An arginine set in a strand, close to a proline and several isoleucines, gave this site its mix of charge and nonpolar surface. The target was a bacterial pyridoxal phosphate-dependent enzyme of the aminotransferase class I/II fold, and the binder was a nanobody. All structures and binding effects described here were computational predictions, not measurements.

Target sequence: ATLAAALRAIEVLKEEPQRAQNLQHNVEFFLNALHAEGVEAYSPTAIIPIIIGDEQSALQVADELLANGVLAPAIRYPTVAKGTARLRVALMATHTEAELSQTAKLIGAAIRKYKK

Starting nanobody: QVQLVESGGGLVQAGGSLRLSCAASGNTAGIVAMGWYRQTPGSQRELVATIVRRGPGLAGNTNYVDSVKGRFTISGDNAKNTVYLQMSSLKPEDTAVYYCNLYLIDEEDEEDYDYWGQGTQVTVSS

Here is the predicted structure of the unmutated complex.
Amino acid sequence: ATLAAALRAIEVLKEEPQRAQNLQHNVEFFLNALHAEGVEAYSPTAIIPIIIGDEQSALQVADELLANGVLAPAIRYPTVAKGTARLRVALMATHTEAELSQTAKLIGAAIRKYKK
Amino acid sequence: QVQLVESGGGLVQAGGSLRLSCAASGNTAGIVAMGWYRQTPGSQRELVATIVRRGPGLAGNTNYVDSVKGRFTISGDNAKNTVYLQMSSLKPEDTAVYYCNLYLIDEEDEEDYDYWGQGTQVTVSS
């Protein structure tokens, strides 16, 4: 029991650094993919905000993304001040580069379509 | 906490120029972006320009509302935690109170925090 518990603790510790590295890679990859689509974004975490400003535009972008299988809810009044709406994209370590690339393309297209 | 100090507003004739500045002080860890918003009475705040962090600082990563592209330039001075809005070819419709914003995400609780300046009036006469 003691040896098994110690072995499990070692495995968990190894898994956490590797998961964190994968997540950091995905964040960096996704930010670069967004930039390639003309979308300026940054986050110090795996929660990527994308500033839109106009609430109606943010809602339209979020709705179109959801229709294409991308969950990127619009954060707007009353959570944030009117006129400061943004999308919130939560990344996971298990996202693939292909998924992130396609997501960035969809975000860029939707923003350009509903841009005010 | 974060404090924002704005300056540079005023009265100017159409076609003229103004430069707004906004200096941030306090704990800016987790900064995502700084930017300028404007508001007229009875309307909601409108995004004007943002500069989004890339790497260690706020440089080169800018976005503008269409109505000001080519006329306004946002830039940052990372050493001073300061952003500027150079406004050229001003029009009467640019008349508004301009607010500086600093947007950060706290890494520990992952919550969004927006800090605002007091606003500076820009008035463009025809």

Residues were numbered sequentially along each chain, not by an antibody scheme. Initially, the binder's CDR1 and CDR2 lay against target Tyr42, with CDR2 also reaching His35 and Glu40. CDR3 covered target Pro44, Pro49, Ile51 and that arginine, Arg86. Every substitution was made in the binder, and each design was compared with the incumbent, the best design so far.

## Design 1: positions 53 and 103

R53S with Y103D was predicted to make binding weaker. Ser53 kept its predecessor's contact with target Tyr42. Asp103 formed a salt bridge to target Arg86 but gave up the tyrosine's packing against Pro49 and Ile51, and the binder shifted. The charge pair may not have repaid the lost nonpolar contact, and the starting design stayed.

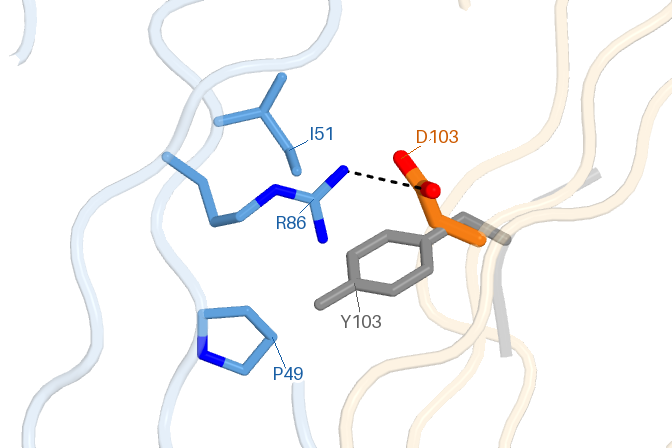
Y103D beside target Pro49, Ile51 and Arg86, with the old side chain gray, the new one orange and target residues blue. Here and below, any dashes link polar atoms that lie close in one sampled model; the description keeps to bonds found in a majority of the models.

## Design 2: positions 31 and 52

Computationally, the binder carrying I31R and V52P bound far less favorably than the incumbent. No reliable complex emerged. Ile31 had only grazed target Tyr42, whereas Val52 had rested on Glu40, Ala41 and Tyr42. Proline restricts the backbone and could have distorted CDR2, although the new arginine could also have been responsible.

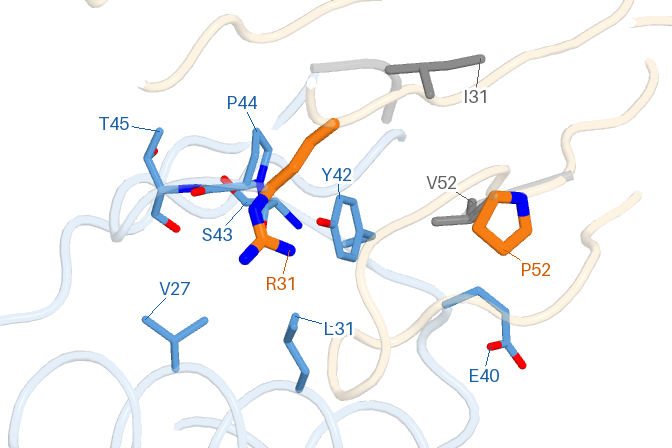
V52P and I31R laid onto the earlier pose, near target Glu40, Tyr42 and Pro44.

## Design 3: positions 106, 110 and 112

With D106N, E110L and D112W, predicted affinity fell sharply. The binder could not be placed with confidence. Asp112 had formed a salt bridge with target Arg86, Glu110 had brushed Thr45 and Ile47, and Asp106 had lacked a stable partner. These contacts did not reveal which substitution mattered.

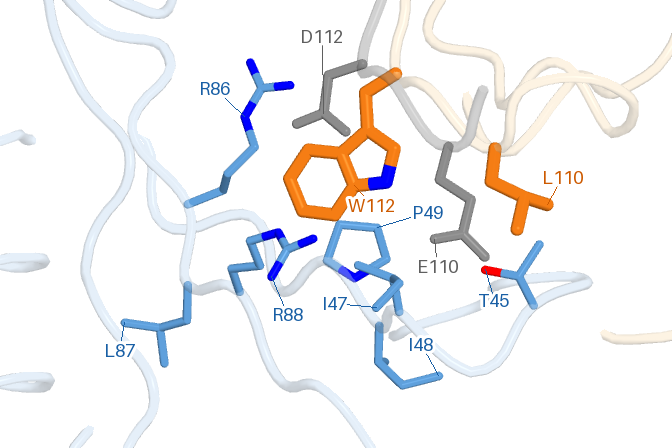
D112W and E110L near target Thr45, Ile47, Arg86 and Arg88.

## Design 4: positions 32, 50 and 103

V32I, T50L and Y103I together appeared beneficial to modelled binding. The longer Ile32 reached target Pro49 as well as Tyr42, and Leu50 lightly touched Ile51 and Thr84. Ile103 exchanged Pro49 and Ile51 for Thr84 while retaining Arg86. The binder settled differently, with its framework Tyr37 hydrogen-bonding to the backbone of target Lys82. Aliphatic side chains plausibly suited this partly nonpolar surface, and all three were carried forward.

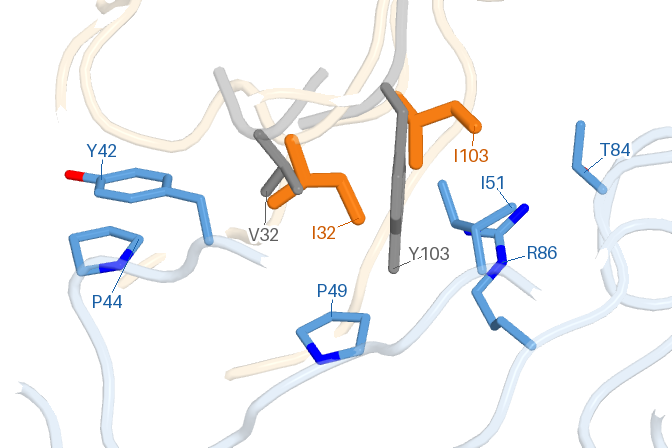
Y103I and V32I among target Tyr42, Pro49, Thr84 and Arg86.

## Design 5: positions 29 and 55

A29G and G55E yielded a binder computed to be about equivalent to the incumbent. Both positions skimmed target Tyr42 before and after, so they probably contributed little. Neither substitution was retained.

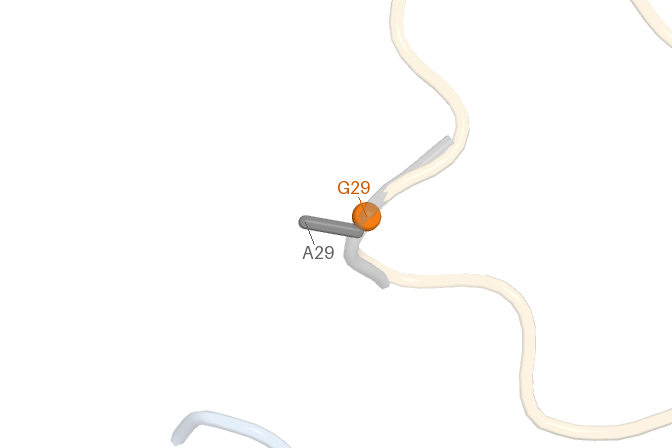
A29G, with no target residue close enough to be drawn.

## Design 6: positions 30, 32 and 103

The variant with G30E, I32T and I103L was expected to bind much more weakly. Glu30 lost the glycine's faint contact with target Pro44, and polar Thr32 met Ser43 instead of Pro49. Leu103 moved from Thr84 toward Pro49 and Ile51. The binder shifted and its Tyr37 lost the hydrogen bond to target Lys82, suggesting that the incumbent's placement depended on side-chain shape.

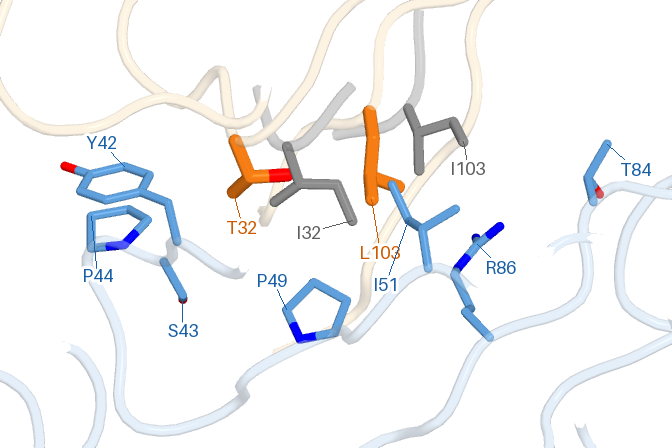
I32T and I103L near target Tyr42, Ser43, Pro49 and Arg86.

## Design 7: positions 105, 106 and 112

I105A, D106N and D112W were predicted to strengthen binding. Trp112 replaced the salt bridge to target Arg86 with packing across Pro49, Ile75, Arg86 and Arg88. An indole ring suits such a patch because it can lie against both hydrocarbon and arginine side chains. Ala105 kept target Pro44 but released Ile47 and Pro49, while Asn106 remained without a partner.

D106N and D112W had also appeared in design 3, so their effect evidently depended on context; perhaps the smaller Ala105 made room for the ring. This design became the incumbent.

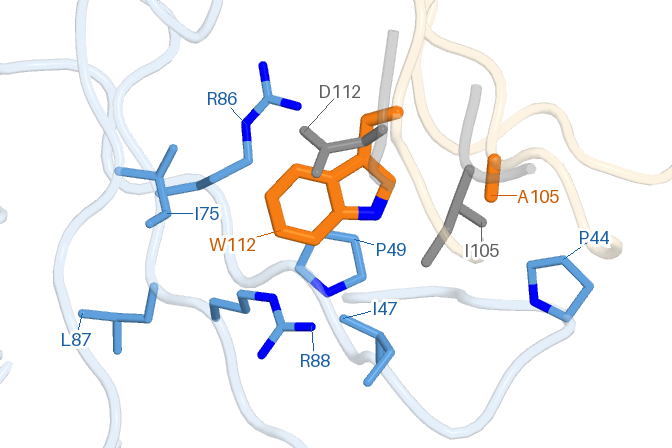
D112W and I105A against target Pro44, Pro49, Ile75, Arg86 and Arg88.

## Design 8: positions 52 and 109

In the model, the binder carrying V52A and D109E compared unfavorably with the incumbent. Ala52 gained a backbone hydrogen bond to target Glu40 and contact with Tyr42, but binder Ile32 lost Tyr42 and binder Asn61 lost Glu40. Position 109 stayed out of steady contact. Shrinking the valine may have disturbed the packing around it.

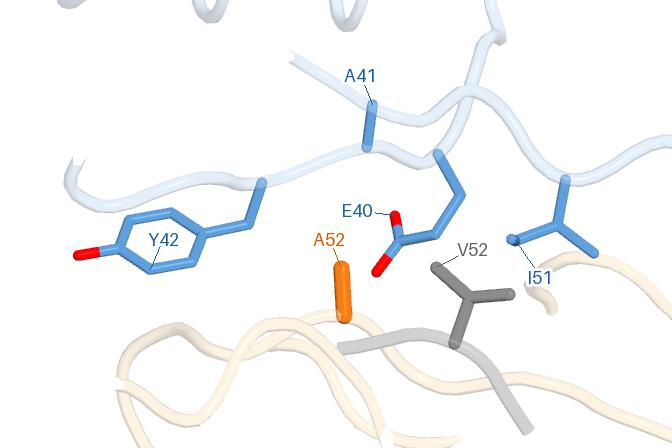
V52A beside target Glu40, Ala41 and Tyr42.

## Design 9: positions 32, 103 and 112

When the binder carried I32V, I103W and W112D, its computed affinity dropped steeply. Val32 still reached target Tyr42 and Pro49, and Trp103 pressed on Ile51, Thr84 and Arg86. Asp112, however, neither replaced the tryptophan's packing nor recovered its former salt bridge. The binder shifted, breaking the salt bridge between its Arg54 and target Glu40. A ring at 103 apparently could not stand in for one at 112.

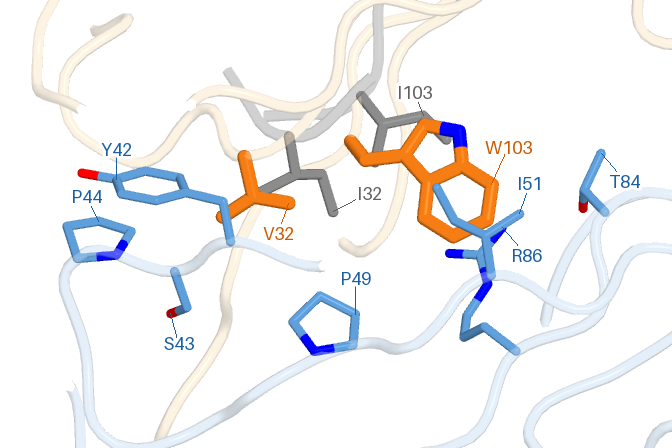
I32V and I103W near target Tyr42, Pro49, Ile51 and Arg86.

## Design 10: positions 32, 53 and 112

I32R, R53Y and W112R appeared highly detrimental to predicted binding. No dependable pose was found. The original side chains had covered target Tyr42, Pro49 and the patch around Arg86. An arginine at 112 would have brought positive charge toward target Arg86 and Arg88, one plausible cause among several.

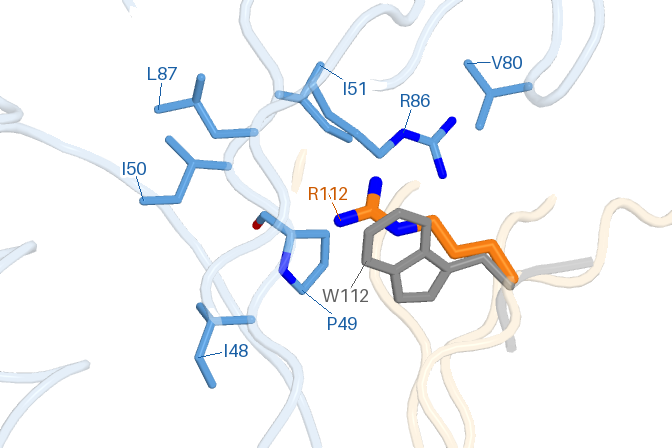
W112R laid onto the earlier pose, near target Pro49, Ile51 and Arg86.

## Design 11: positions 29, 54 and 114

A29L, R54Y and D114F yielded a far looser binder in the calculation. Its position on the target was uncertain. Ala29 and Asp114 had been peripheral, but Arg54 had lain against target His35 and paired with Glu40. Tyrosine could not supply that positive charge, which may have accounted for the loss.

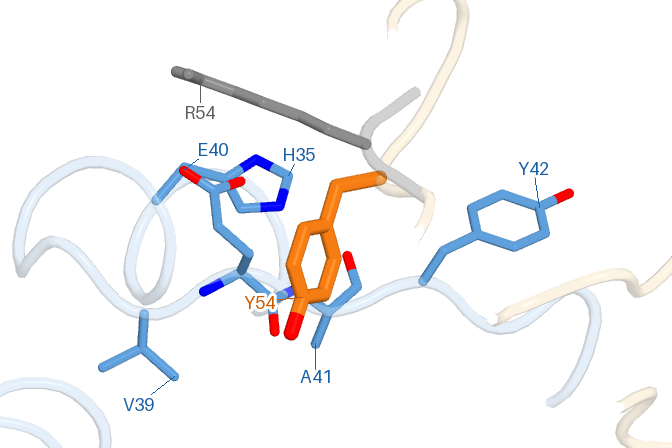
R54Y laid onto the earlier pose, beside target His35 and Glu40.

## Design 12: positions 104 and 110

The variant with L104Y and E110L was expected to bind more tightly. Leu110 occupied the glutamate's place on target Thr45 and Ile47, where a nonpolar side chain would avoid the cost of partly burying a charge. Position 104 made no steady target contact as either residue, though an indirect effect on CDR3 remained possible. Both substitutions entered the incumbent.

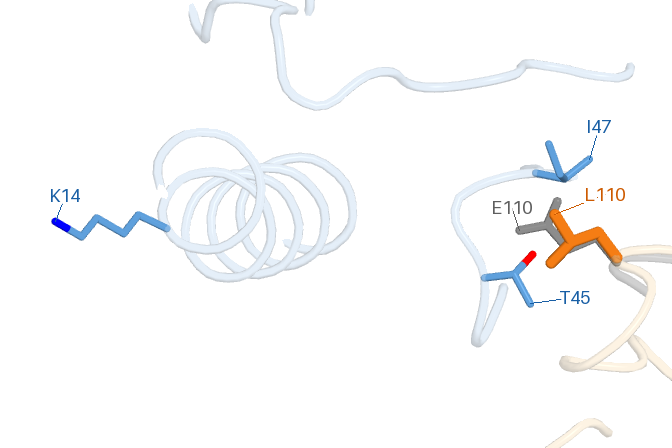
E110L near target Thr45 and Ile47.

## Design 13: positions 29, 103 and 112

A29F, I103W and W112D were predicted to make binding much weaker. The complex could not be modelled reliably. Ala29 had scarcely met the target, whereas Ile103 had contacted Thr84 and Arg86, and Trp112 had spanned the surface from Ile47 to Arg88. As in design 9, removing that ring while crowding position 103 was a likely explanation.

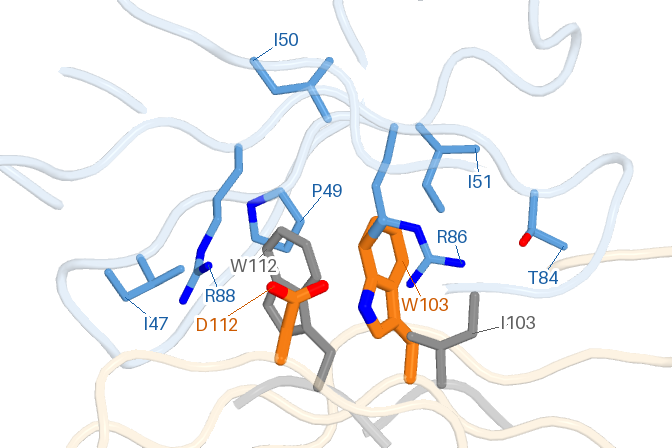
W112D and I103W near target Ile47, Pro49, Thr84, Arg86 and Arg88.

## Design 14: positions 50 and 54

Computationally, the binder carrying L50F and R54Q bound far worse than the incumbent. It had no convincing pose. Leu50 had rested on target Ile51, where phenylalanine may have been too bulky. Neutral glutamine, like tyrosine before it, could not preserve the salt bridge from binder Arg54 to target Glu40.

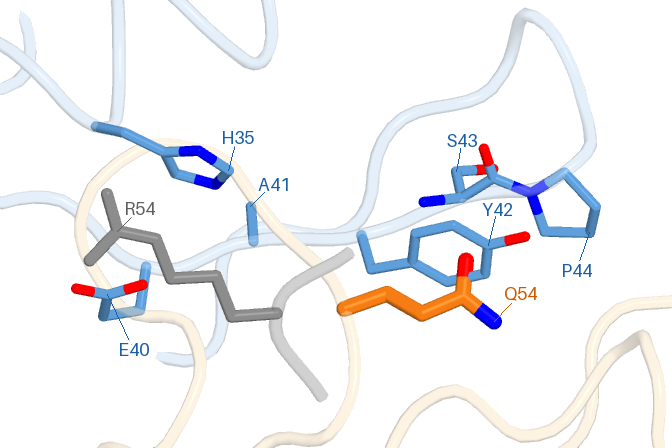
R54Q laid onto the earlier pose, beside target His35, Glu40 and Tyr42.

## Design 15: positions 32, 110 and 112

With I32V, L110E and W112D, expected affinity fell markedly. Val32 left target Pro49 for Tyr42 and Ser43. Glu110 and Asp112 both lacked steady contacts, abandoning the surface around target Thr45, Ile47, Pro49 and the arginines. New contacts elsewhere, including binder Tyr113 on target Val80, apparently did not compensate.

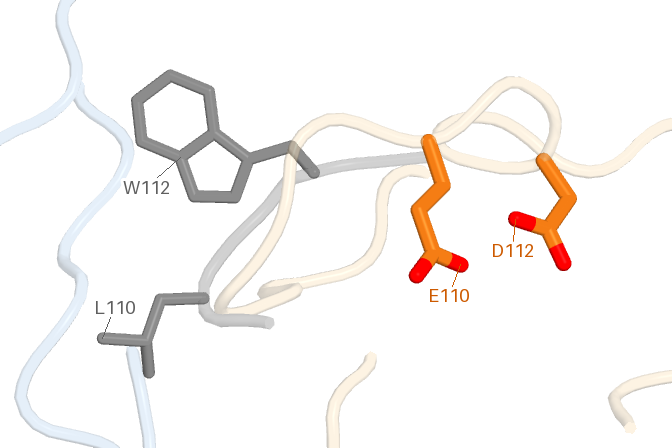
W112D and L110E with the old binder laid onto the new pose, and no target residue close enough to be drawn.

## What the predictions favored

Design 12 was the best overall, with a confidently modelled interface and far stronger predicted binding than the start. It carried V32I, T50L, Y103I, L104Y, I105A, D106N, E110L and D112W.

Final nanobody: QVQLVESGGGLVQAGGSLRLSCAASGNTAGIIAMGWYRQTPGSQRELVALIVRRGPGLAGNTNYVDSVKGRFTISGDNAKNTVYLQMSSLKPEDTAVYYCNLIYANEEDLEWYDYWGQGTQVTVSS

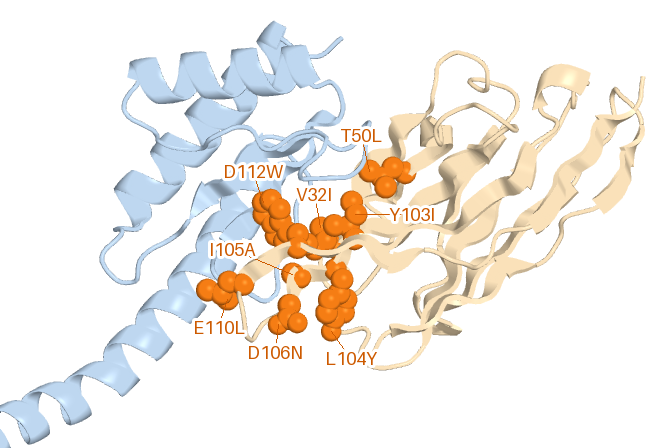
The final complex, with the target pale blue, the binder pale orange and side chains that differ from the start as orange spheres.

The predictions favored nonpolar coverage of the target's strands, with a charge pair at the edge of the site. Binder position 112 suited tryptophan, lying across target Ile47, Pro49, Ile75, Arg86 and Arg88, when accompanied by a small residue at 105. Position 54 suited arginine, which met target His35 and Glu40. Aliphatic binder residues filled the rest: Ile32 on Pro49, Leu50 on Ile51, Val52 on Glu40, Ile103 on Thr84 and Arg86, and Leu110 on Thr45 and Ile47.

The predictions disfavored designs that removed Trp112 or Arg54, shrank or rigidified position 52, put a polar residue at 32, or placed aspartate or tryptophan at 103. In particular, offering target Arg86 an acidic partner appeared less useful than packing against it. Because no substitution was tested alone, each of these preferences remained an inference from combinations.